The target was a cyclic nucleotide-binding domain-containing protein.

Target sequence: MAERSEVERLAGVELFTGLTRKELRVIAGLAKALSFPEGAVVAEEGTPGGRFFLILDGEAKVTVGNRTRRVLRAGDYFGEISLIDGQPRSATIVAATPLRTLALAEWNFRSALLTNPGIARKLLVELCRRLRSAESSVTA

Starting nanobody (VHH), numbered sequentially along the chain: QVQLQESGGGLVQAGGSLRLSCVASGRITDSHQFVWFRQAPGKERKFVAAILRRTITYAESVKGRFTISRDNAKNTVHLQMNSLKPEDTAVYYCHSLDYGTYENYWGKGTQVTVSS

The structures were all computed, so every effect on binding is a prediction and not a measurement.

The first mutant carried Y99->L in the nanobody's CDR3. The starting design could not be placed reliably on the target, so Y99 had no contacts to assign. With Y99->L, predicted binding came out stronger than for the start, and this mutant became the reference, the design on which further mutations were made and judged. L99 lay against target V41 and V42, and a compact aliphatic side chain probably suited these valines better than a large, polar-tipped ring.

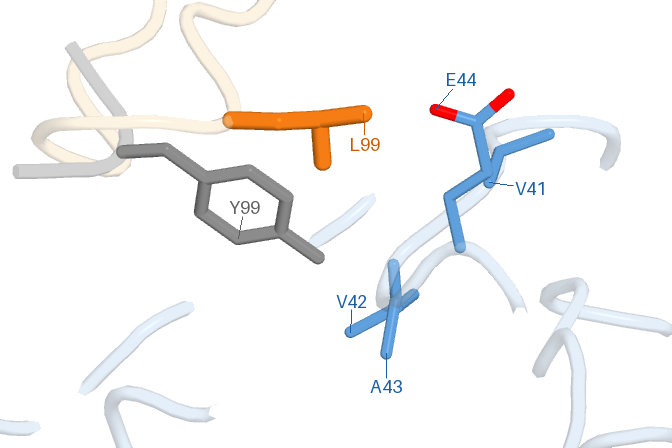
Y99->L beside target V41, V42, A43 and E44, with the old side chain in gray, the new one in orange and target residues in blue. These views use one predicted model apiece and draw its polar contacts as dashes; the text goes by what most predictions agree on, which may be fewer bonds.

The next mutant combined L52->A and T57->R in CDR2 with G100->D in CDR3. L52 had rested on target V41 and E44, while T57 and G100 had no persistent partner. Incorporating the three was predicted to boost affinity greatly, and the triple mutant became the reference. R57 hydrogen-bonded to the backbone of target G39 and lay against G39 and V94, whereas A52 only grazed target E44 and D100 only grazed target R51. Nearby, binder R53 traded its salt bridge with E44 for a hydrogen bond from its own backbone, and binder R54 gained both a backbone hydrogen bond and packing with that glutamate. A smaller residue at 52 may have let the CDR2 main chain settle around E44, but the gain could not be assigned to any one mutation.

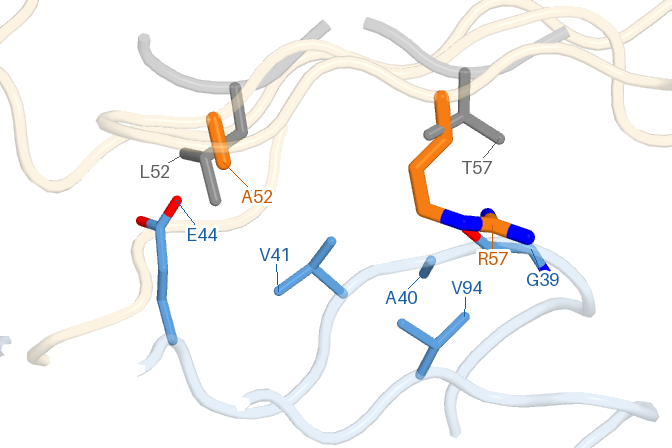
T57->R and L52->A, with target G39, A40, V41, E44 and V94.

In CDR1, Q33->A shortened a glutamine that sat against target A40 and V41 and hydrogen-bonded to the V41 backbone. The mutation appeared to leave modelled affinity lower, and it was not kept. A33 hardly reached V41. Binder V35 and A52 picked up contacts with target A40 and V41 respectively, while R57 lost its packing against target G39. The added nonpolar contact presumably could not make up for the amide's hydrogen bond.

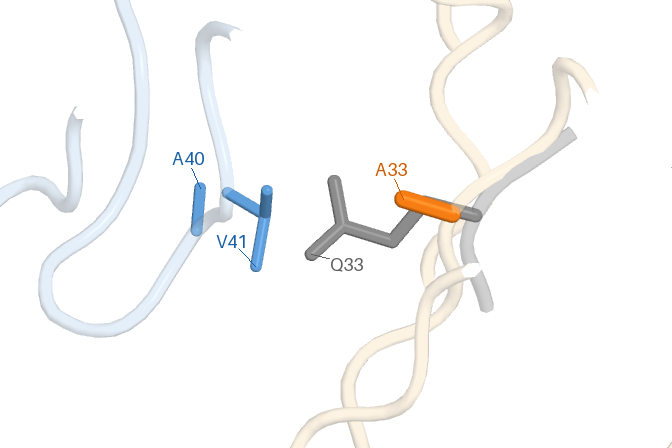
Q33->A, with target A40 and V41.

F34->D changed the neighbouring CDR1 residue, which made no lasting contact with the target. Between this mutant and the reference, the predicted advantage went to the reference by a wide margin. D34 did not engage the target either, yet binder L99 came off target V41, and binder Y102 lost its hydrogen bond to target R89. This position usually points into the nanobody core, so replacing an aromatic ring with a charge likely disturbed the support for the binding loops.

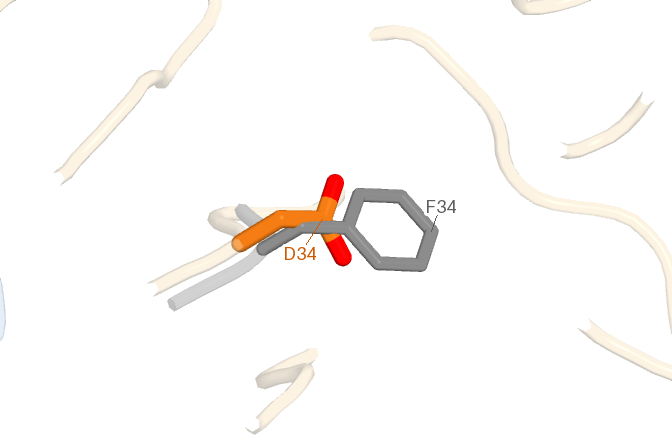
F34->D, with no target residue near enough to be drawn.

R53->Q, R57->Y and D100->E were then made together. R53 had bonded through its backbone to target E44, R57 had engaged target G39 and V94, and D100 had brushed target R51. With these mutations, computed binding came out much weaker than for the reference. Q53 and E100 made the same contacts as their predecessors. Y57 still covered G39 and V94, but it hydrogen-bonded to target K61 instead of the G39 backbone. That exchange may have mattered, as may the removal of two positive charges near an acidic stretch of the target, but the effects could not be separated.

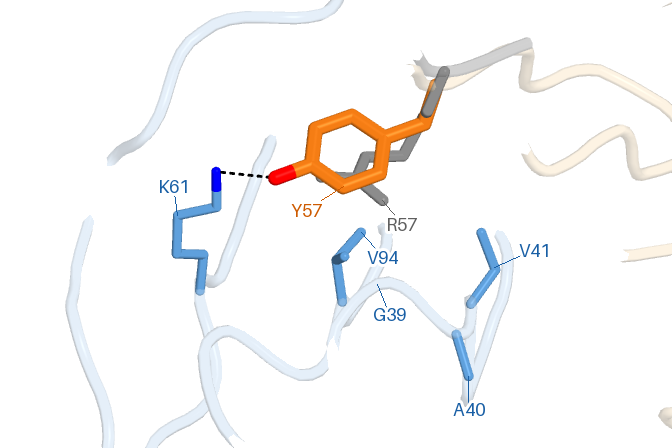
R57->Y, with target G39, A40, V41, K61 and V94.

T55->Y replaced a CDR2 threonine that leaned on target V41 and hydrogen-bonded to target E44 through both its backbone and its side chain. Introducing the tyrosine was predicted to reduce affinity sharply. Y55 touched target V41 and V94 but made neither bond to E44, and binder R57 no longer packed against G39. The ring was probably too large for a site where a short hydroxyl side chain and the main chain could hold the glutamate together.

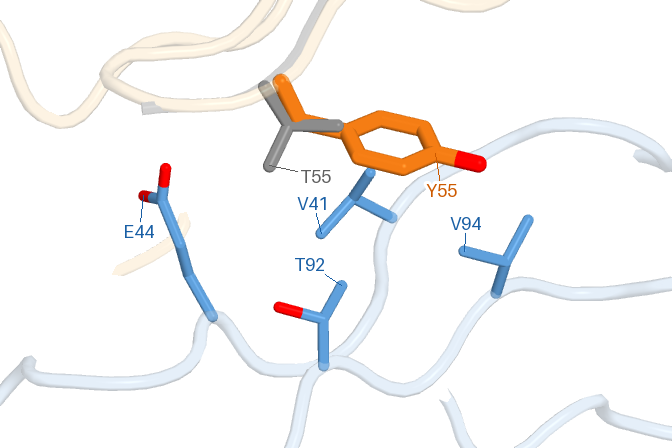
T55->Y, with target V41, E44, T92 and V94.

Q33->I put a branched hydrophobe in place of the glutamine that contacted target A40 and bonded to the V41 backbone. This seemed to leave predicted affinity far lower. I33 kept only the packing against V41, while binder T55 and L99 both lost contact with that valine and R57 lost its packing on target G39. The isoleucine side chain could not hydrogen-bond, and its bulk close to the main chain may also have displaced its neighbours.

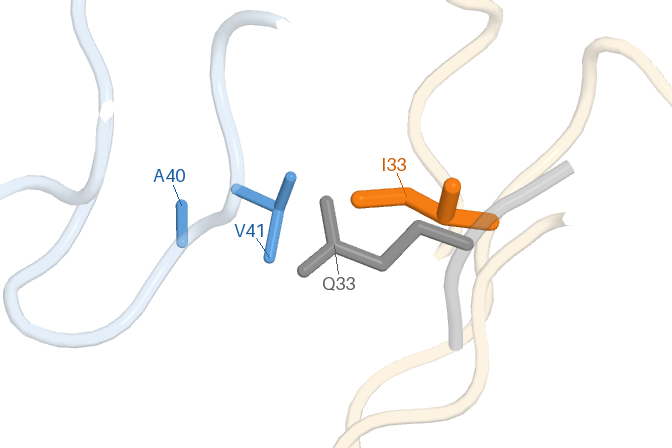
Q33->I, with target A40 and V41.

R53->G removed the side chain from a CDR2 residue whose hydrogen bond to target E44 came from the backbone. In the computed comparison, the reference held a large advantage. G53 made only glancing contact with E44, binder R54 stopped packing against it, and the bond from binder Y102 to target R89 disappeared. New contacts from A52 to target V41 and from the D100 backbone to target R51 did not compensate. Glycine probably made the loop too flexible to present its main chain to the glutamate.

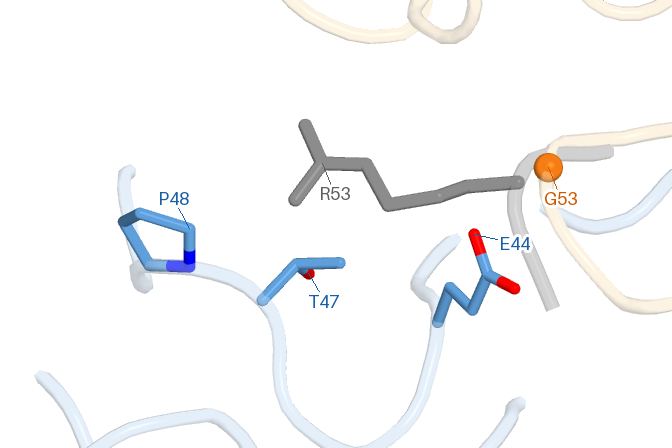
R53->G, with target E44, T47 and P48.

A52->P altered the CDR2 alanine that just reached target E44. With proline there, modelled binding came out weaker than for the reference. P52 itself made more contact, against target V41 and E44, and binder F37 gained contact with target E38. However, binder T55 lost its side-chain bond to E44, and both T55 and L99 came away from V41. The rigid ring seemed to gain its packing at the expense of more useful interactions nearby.

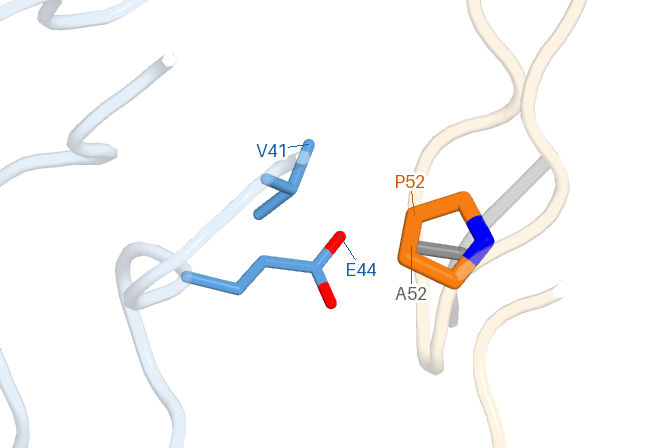
A52->P, with target V41 and E44.

T55->M exchanged the threonine that bridged target V41 and E44 for a longer, nonpolar residue. Incorporating it was expected to reduce affinity. M55 lay against target T92 and retained none of the threonine's contacts, and binder R53 also lost its backbone bond to E44. As with tyrosine, new packing was apparently a poor substitute for the hydrogen bonds around the carboxylate.

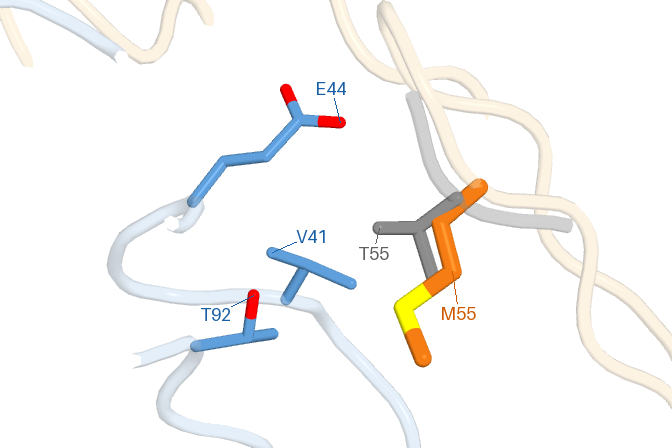
T55->M, with target V41, E44 and T92.

A52->R placed a long, positive side chain where alanine had only skimmed target E44. In the model, this appeared to leave affinity much lower. R52 packed against E44 and formed a salt bridge with it, and binder R53 formed one too. Meanwhile, the backbone bonds from R53 and R54 to E44 were lost, along with the packing of R54. The pattern recalled the earlier design with leucine at 52, and suggested that bulk here kept the loop's main chain from the glutamate, a loss that charge pairing did not repay.

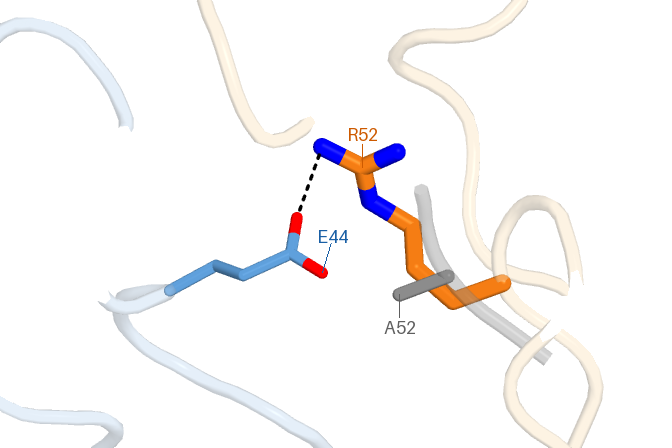
A52->R, with target E44.

Q33->L swapped the amide that bonded to the backbone of target V41, and packed against A40 and V41, for a hydrocarbon of similar size. On predicted binding, the reference came out far ahead. The mutant had no reliable placement on the target, so contacts could not explain the result, although it was consistent with a need for the glutamine's hydrogen bond.

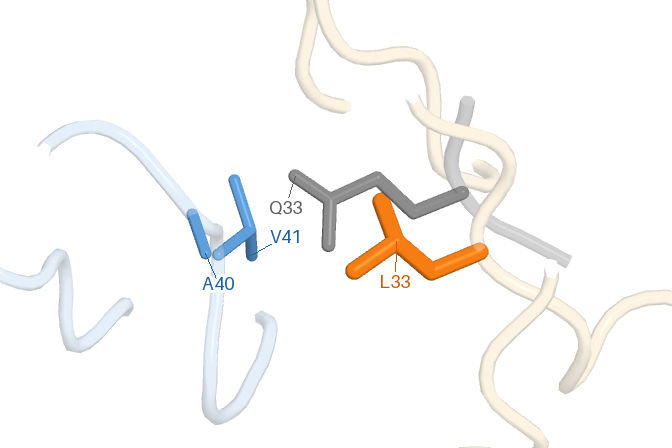
Q33->L, with target A40 and V41.

Q33->W introduced a large indole at the same glutamine, over target A40 and V41. With tryptophan, predicted binding came out far weaker than for the reference. Again the complex was too uncertain for its contacts to be read, and crowding by the ring remained only a plausible guess.

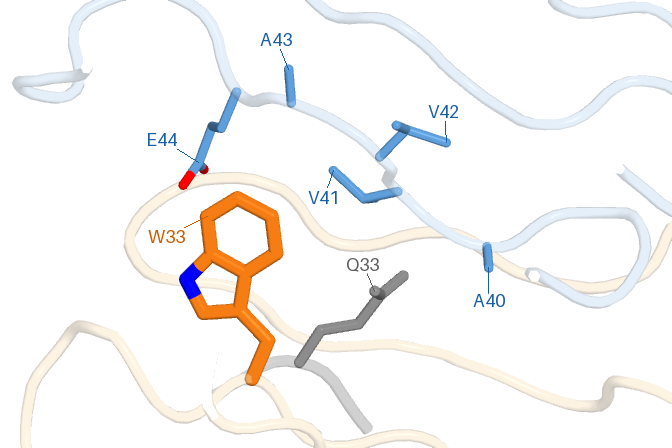
Q33->W, with target A40, V41, V42, A43 and E44.

R57->N shortened the CDR2 arginine that bonded to the backbone of target G39 and lay along G39 and V94. Incorporating asparagine was computed to reduce affinity. N57 preserved the hydrogen bond but not the packing. Binder R54 also lost its packing against target E44 and binder H95 came off target P37, although A52 gained contact with V41. Arginine therefore seemed to contribute through its long side chain as well as its polar tip.

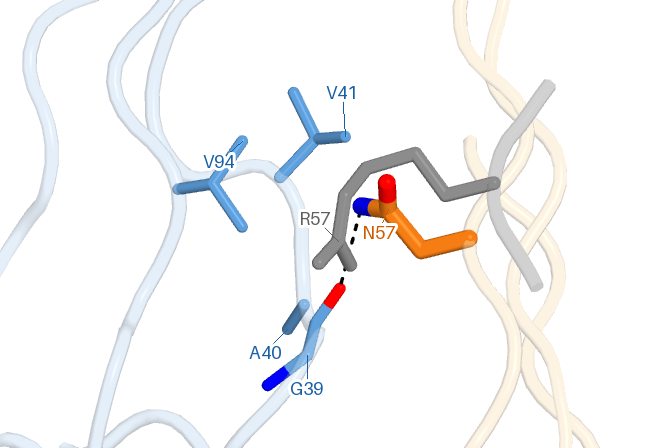
R57->N, with target G39, A40, V41 and V94.

In CDR3, N104->Q added a methylene to an asparagine that had no consistent contact with the target. The mutation appeared to leave predicted affinity higher, and this mutant became the reference. Q104 hydrogen-bonded to the backbone of target S35, in a strand. The extra length probably brought the amide within reach of a main-chain group that asparagine had fallen short of.

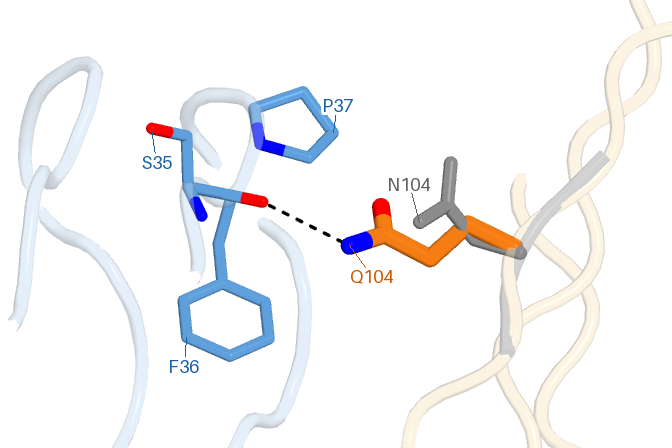
N104->Q, with target S35, F36 and P37.

On that background, T55->H replaced the threonine that touched target V41 and bonded to E44 through its backbone and hydroxyl. Between mutant and reference, the predicted advantage lay with the reference. H55 did hydrogen-bond to E44 and pack against it, but it no longer touched V41, and the backbone bonds to E44 from binder positions 53 and 55 were gone. A polar group alone was evidently insufficient, perhaps because the larger side chain held the loop away.

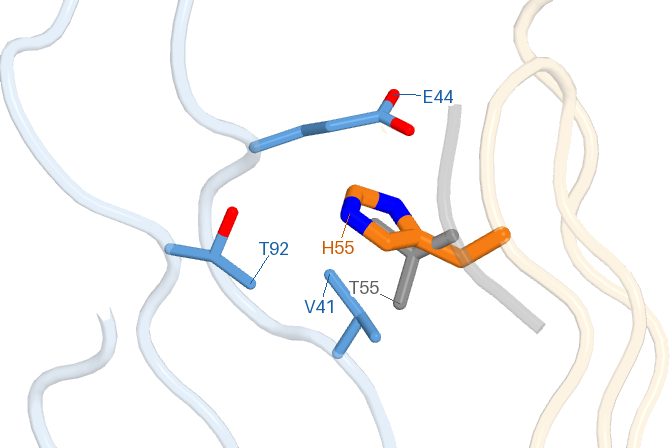
T55->H, with target V41, E44 and T92.

Q33->Y put a phenol in place of the glutamine that lay on target A40 and V41 and bonded to the V41 backbone. With tyrosine, computed binding came out much weaker than for the reference. Y33 touched V41 without making the hydrogen bond, and binder T55 and L99 both lost their contact with that valine. As with isoleucine, the missing bond was probably compounded by crowding, which would explain why alanine had cost less.

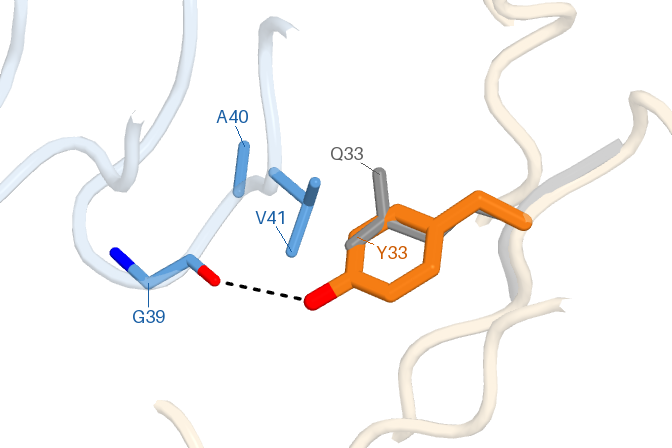
Q33->Y, with target G39, A40 and V41.

The best design overall carried Y99->L, L52->A, T57->R, G100->D and N104->Q. It was predicted to bind far better than the start, and its interface was modelled with confidence.

Final sequence: QVQLQESGGGLVQAGGSLRLSCVASGRITDSHQFVWFRQAPGKERKFVAAIARRTIRYAESVKGRFTISRDNAKNTVHLQMNSLKPEDTAVYYCHSLDLDTYEQYWGKGTQVTVSS

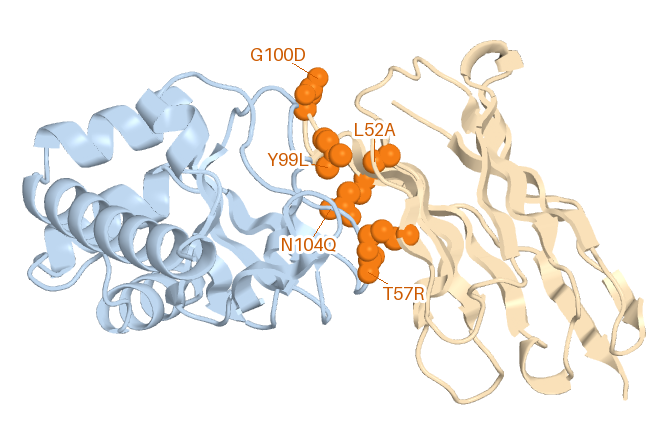
The whole final complex, with the target in pale blue, the binder in pale orange and the side chains that differ from the start as orange spheres.

Taken together, the predictions favored a binder that followed the target's strand and loop from L34 to G46, hydrogen-bonding to exposed backbone while covering the nonpolar side chains. Binder Q33, R57, Y102 and Q104 bonded to the main chain of target V41, G39, V42 and S35 respectively. Glutamine was preferred to every replacement tried at 33, and positions 57 and 104 did best with polar side chains of sufficient reach. Nonpolar cover came from binder L99 on target V41 and V42, L97 on F36, and the Y102 ring on L34, F36, V42, R51 and F53. Binder F37, H95 and W106 gathered around target P37, and binder F47 lay on G39. Of these covering positions, only 99 was varied.

At target E44, the predictions favored hydrogen bonds from the CDR2 backbone at 53 to 55, supported by a small alanine at 52 and a short, hydroxyl-bearing threonine at 55. They disfavored larger residues at 52 or 55, glycine at 53, hydrophobic or aromatic replacements at 33, and a charge in place of the probably buried F34. New packing or salt bridges did not improve predicted binding when they came at the cost of those backbone hydrogen bonds.